The target is a protein from Salibaculum that contains an Lrp/AsnC ligand binding domain. The binder is an antibody Fv, numbered sequentially along each chain.

Target sequence: MKTCVFVQIRCRPGTTYRVADAIALKEIHSELYSTSGEWDLLMKLYVPEAADVGRYINENLLDIDGIERSLTTLTFKAF

Starting design: VH: QVQLQQWGAGLLKPSETLSLTCGVYGESLKGSIFSWVRQPPGKRLEWIGEILATRIILYHPSLKSRVTISLDMSKNQFSLNLTSVTAADTAVYFCARLENISFDGFEPWGQGTLVTVSS VL: DIQMTQSPSFVSASVGDRVTITCRASQGISDYLAWYQQKPGKAPKLVIYAASKLESGVPSRFSGSGSGTEFTLTISSLQPEDFATYYCQHLSEFSSFGQGTKLEIK

The site is a helical stretch of the target from T16 to L25, the R12 to T15 loop leading into it, and a second loop carrying D65 and G66. Every structure and outcome here comes from prediction, with nothing measured in a lab.

How does the mutant with S to L at light-chain position 92 bind compared with the starting design? It is predicted to bind more tightly. Both residues rest against target G14, and since glycine has no side chain, leucine may cover the exposed backbone more fully. Heavy-chain D104 also loses a repulsive approach to target D65, while heavy-chain F103 stops touching D65. This mutant becomes the working design.

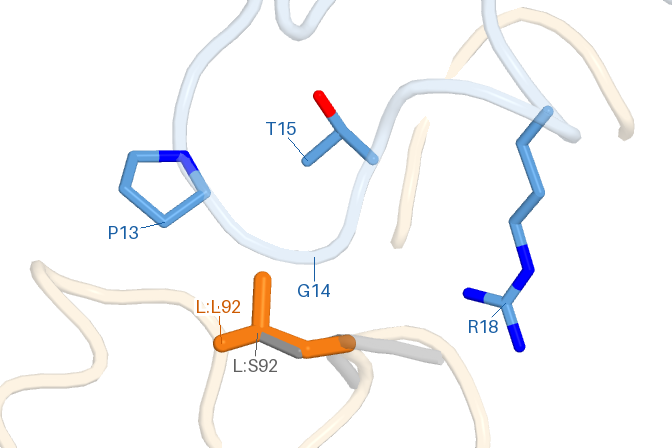
Light-chain S to L at position 92 near target G14 and T15, with the old side chain gray, the new one orange and target residues blue. Only one of the repeated predictions is pictured each time, with dashes for its possible hydrogen bonds; the description keeps to bonds found in a majority of the models.

Is the interaction reinforced by A to R at heavy-chain position 53 together with N to E at heavy-chain position 100? No, the model has it undermined, and both edits are dropped. Arginine keeps alanine's backbone hydrogen bond to target D21 and its contact with L25. N100 only grazes the target helix, and glutamate makes no lasting contact. An acid near D21 could be unwelcome, but this mutant cannot separate the two edits.

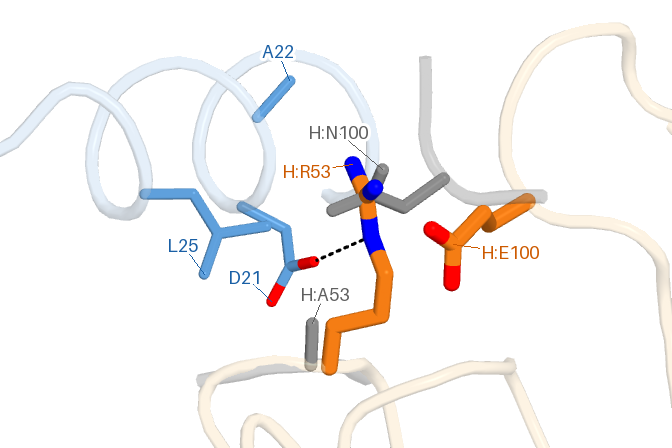
Heavy-chain A to R at position 53 and N to E at position 100, with target D21, A22 and L25.

After A to I at heavy-chain position 53 and L to I at light-chain position 92, does the binder hold on more or less avidly? Less avidly, the prediction suggests, so neither is kept. Position 53 still meets target D21 and L25, and position 92 still meets G14. Isoleucine branches close to the backbone and may fit awkwardly at either spot, but the contacts do not explain the loss.

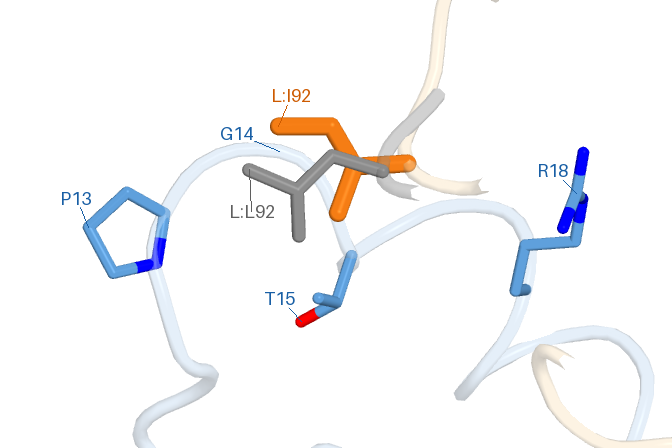
Light-chain L to I at position 92, with target P13, G14, T15 and R18.

Is E to T at light-chain position 93 a favourable change? It is computed to be about neutral, and glutamate stays. E93, in CDR-L3, lies along target G14, T15, Y17 and R18 and hydrogen bonds to the backbone of T16, Y17 and R18, where the start of a helix suits a negative charge. Threonine keeps only hydrogen bonds to G14. New contacts from heavy-chain L98 to target R18 and heavy-chain F103 to target D65 may compensate.

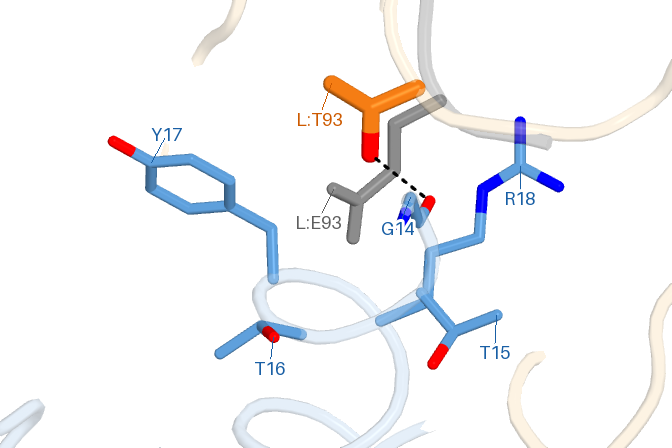
Light-chain E to T at position 93 beside target G14 through R18.

Would N to W at heavy-chain position 100 hurt the binder's grip? Yes, binding is expected to weaken, and the edit is discarded. Tryptophan settles against target A22 and L25, which asparagine only brushes. The added contact does not account for the loss; perhaps the large ring is hard for CDR-H3 to accommodate.

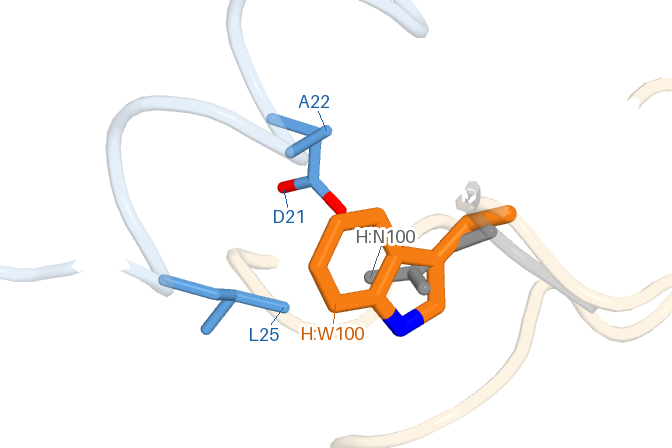
Heavy-chain N to W at position 100, with target D21, A22 and L25.

How does the mutant with I to N at heavy-chain position 101 and L to T at light-chain position 91 compare with the working design? It binds more tightly in the model. Position 101 gives up its contact with target D63 and its backbone hydrogen bond to D65, while position 91 keeps its backbone hydrogen bond to target R18.

The gains lie elsewhere in the heavy chain: L98 leans on target R18, the S102 backbone hydrogen bonds to it, and F103 regains target D65. CDR-H3 seems to resettle around the arginine, though neither edit can be credited alone. Both enter the working design.

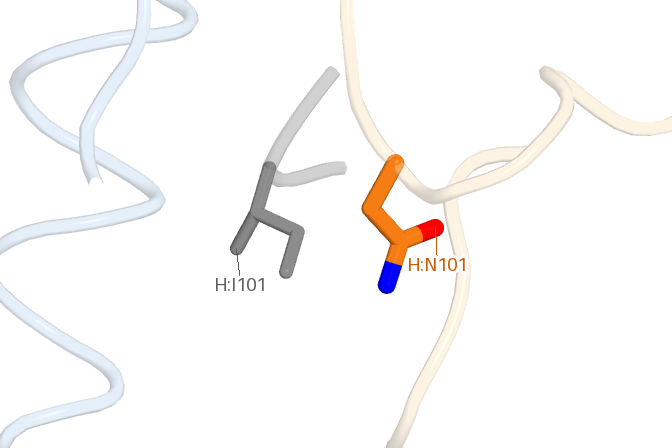
Heavy-chain I to N at position 101, with the old binder laid onto the new pose and no target residue near enough to draw.

Is the interaction likely to be strengthened by I to T at heavy-chain position 57? No, it is predicted to stay much as it is. Neither side chain engages the target, and light-chain F94 slips off target Y17 at no evident cost. Isoleucine remains.

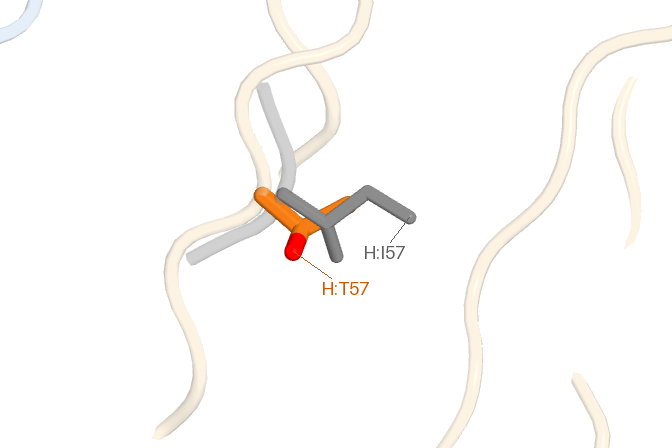
Heavy-chain I to T at position 57, with no target residue close enough to show.

After E to D at heavy-chain position 50, is binding more or less avid? Apparently neither, as modelled. The shorter acid preserves the salt bridge with target R18, suggesting that either length can deliver the charge. Heavy-chain I56 also picks up target D21, but the working design keeps its glutamate.

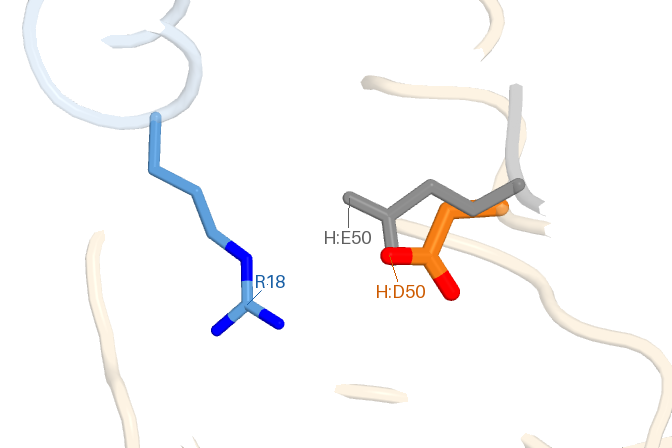
Heavy-chain E to D at position 50, with target R18.

Does A to W at heavy-chain position 53 favour binding? The prediction is roughly neutral, so alanine stays. Tryptophan retains the backbone hydrogen bond to target D21 and the contact with L25. Nearby, heavy-chain K30 gains target L25 and a salt bridge to E27, while heavy-chain T54 loses target A24 and L25. There seems to be room for bulk here, with gains and losses cancelling.

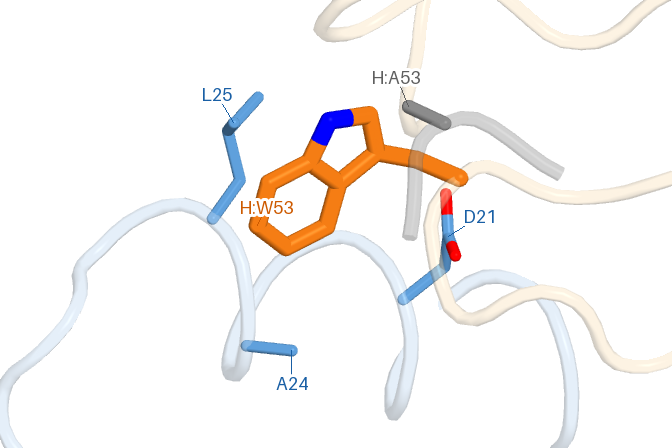
Heavy-chain A to W at position 53, with target D21, A24 and L25.

Would F to D at light-chain position 94 loosen the grip? No, predicted binding holds about steady. Phenylalanine touches target Y17, whereas aspartate makes no stable contact, so this aromatic pairing looks dispensable. The edit is not carried forward.

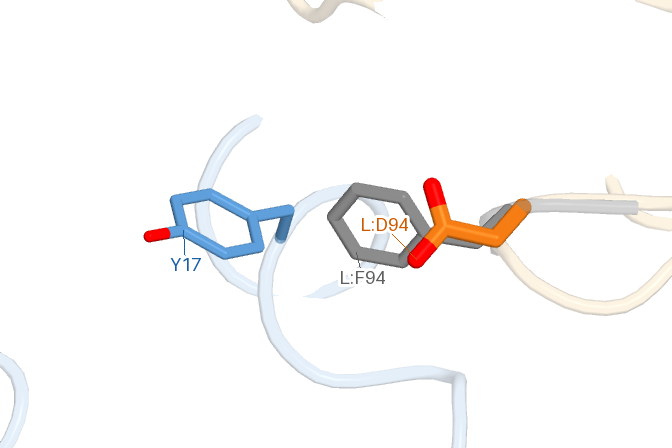
Light-chain F to D at position 94, with target Y17.

How does the mutant with F to E at heavy-chain position 103 fare? It is computed to bind more weakly and is set aside. The CDR-H3 phenylalanine lies against target T15, R18 and D65. Glutamate loses that packing and puts a negative charge beside D65, and heavy-chain L98 and S102 both let go of target R18. Repulsion and lost packing probably outweigh the few contacts gained elsewhere.

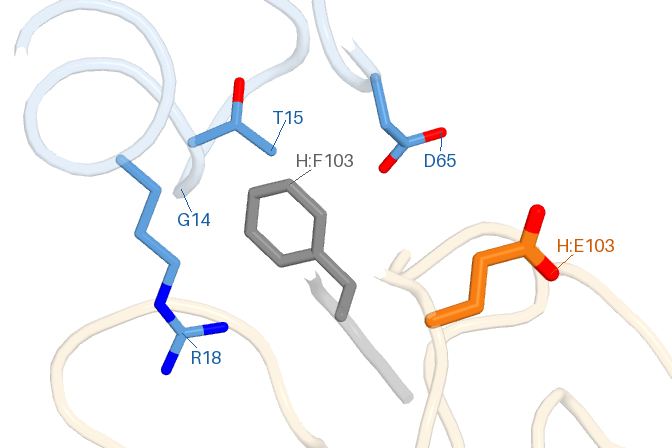
Heavy-chain F to E at position 103, with target T15, R18 and D65.

Is the interface reinforced by L to G at heavy-chain position 58? No, it is badly undermined in the prediction, and leucine stays. L58 in CDR-H2 presses against target Y17, which glycine cannot reach. Light-chain F94 also loses Y17, and heavy-chain S102 and light-chain E93 lose contacts with target R18. The leucine may brace this whole patch, and glycine's flexibility could add to the damage.

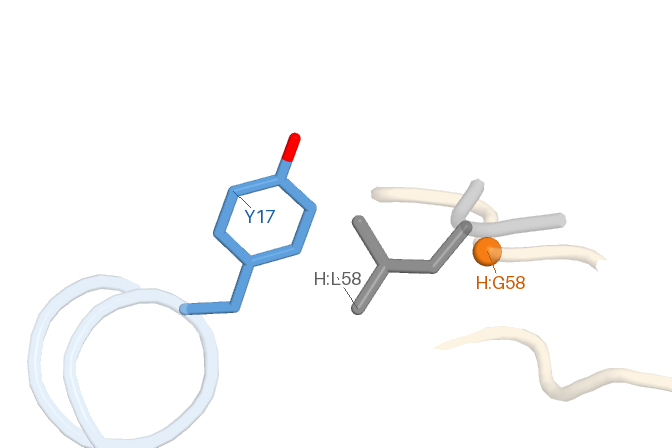
Heavy-chain L to G at position 58, with target Y17.

With A to R at heavy-chain position 53 on its own, does the binder attach more or less avidly? More avidly, by the model's account. Arginine keeps the backbone hydrogen bond to target D21 and the contact with L25, and now also lies along D21 and forms a salt bridge with it. That charge pairing plausibly supplies what tryptophan could not, and the edit joins the working design.

The earlier mutant pairing this arginine with E100 lacked the salt bridge. That casts suspicion on the glutamate, although the surrounding design has changed since then.

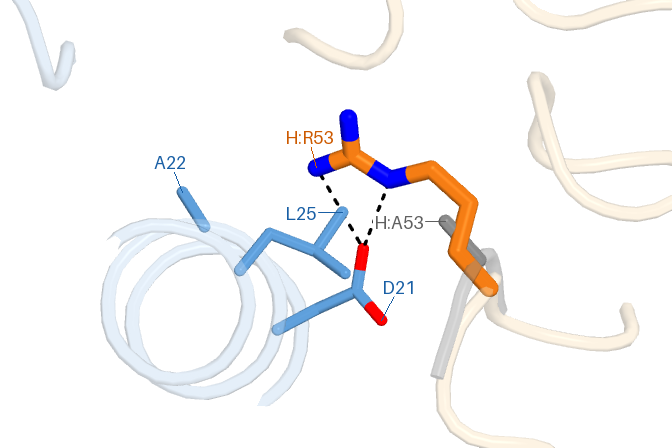
Heavy-chain A to R at position 53, with target D21, A22 and L25.

Is L to Y at light-chain position 92 a helpful change? No, it is predicted to be strongly unfavourable, so leucine is retained. Tyrosine touches target R12 and T15 as well as G14, yet the wider contact does not help. The ring may crowd a loop that suits a medium-sized side chain, though the contacts alone do not show why.

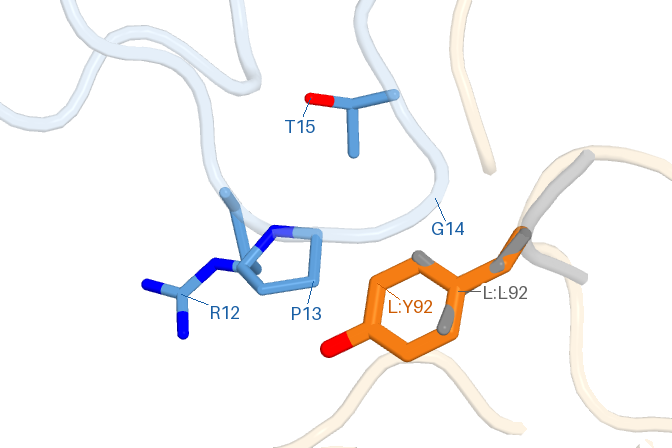
Light-chain L to Y at position 92, with target R12, P13, G14 and T15.

Would E to A at heavy-chain position 50 plus R to N at heavy-chain position 53 hurt the grip? Yes, modelled binding weakens sharply, and both edits are rejected. Alanine loses the salt bridge to target R18, and heavy-chain L98 leaves R18 too. Asparagine hydrogen bonds to target D21 but gives up the salt bridge there and the contact with L25. Losing both charge pairs is the likely cause, with each one's share unknown.

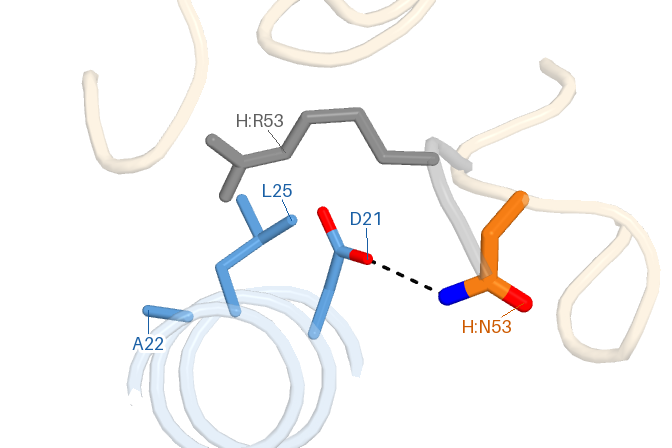
Heavy-chain R to N at position 53, with target D21, A22 and L25.

The best design overall carries A to R at heavy-chain position 53, I to N at heavy-chain position 101, L to T at light-chain position 91 and S to L at light-chain position 92. It is predicted to bind far better than the starting design, and the model is confident in its interface.

Final design: VH: QVQLQQWGAGLLKPSETLSLTCGVYGESLKGSIFSWVRQPPGKRLEWIGEILRTRIILYHPSLKSRVTISLDMSKNQFSLNLTSVTAADTAVYFCARLENNSFDGFEPWGQGTLVTVSS VL: DIQMTQSPSFVSASVGDRVTITCRASQGISDYLAWYQQKPGKAPKLVIYAASKLESGVPSRFSGSGSGTEFTLTISSLQPEDFATYYCQHTLEFSSFGQGTKLEIK

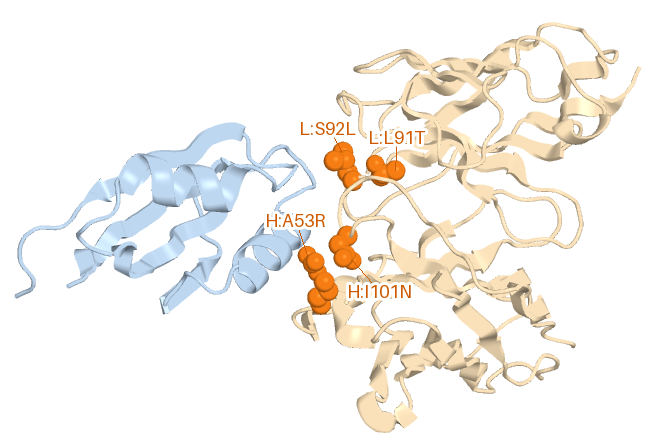
The final complex, with the target pale blue, the binder pale orange and side chains that differ from the start as orange spheres.

For this target, the predictions favour a binder that answers both R18 and D21 with opposite charges. Target R18 pairs with an acid, E or D, at heavy-chain position 50, and is surrounded by heavy-chain L98 and F103 and the backbones of heavy-chain S102 and light-chain T91. Target D21 suits arginine at heavy-chain position 53, supported by hydrogen bonds from heavy-chain T54.

Hydrophobic packing completes the interface: leucine at heavy-chain position 58 against target Y17, phenylalanine at heavy-chain position 103 against target T15, R18 and D65, and leucine at light-chain position 92 over target G14. Heavy-chain position 57 and light-chain positions 93 and 94 tolerate the substitutions tried.

The predictions argue against stripping the side chain from heavy-chain position 58, placing an acid beside target D65, or removing both salt bridges. They also disfavour large rings at light-chain position 92 and heavy-chain position 100, where touching more of the target comes with weaker computed binding.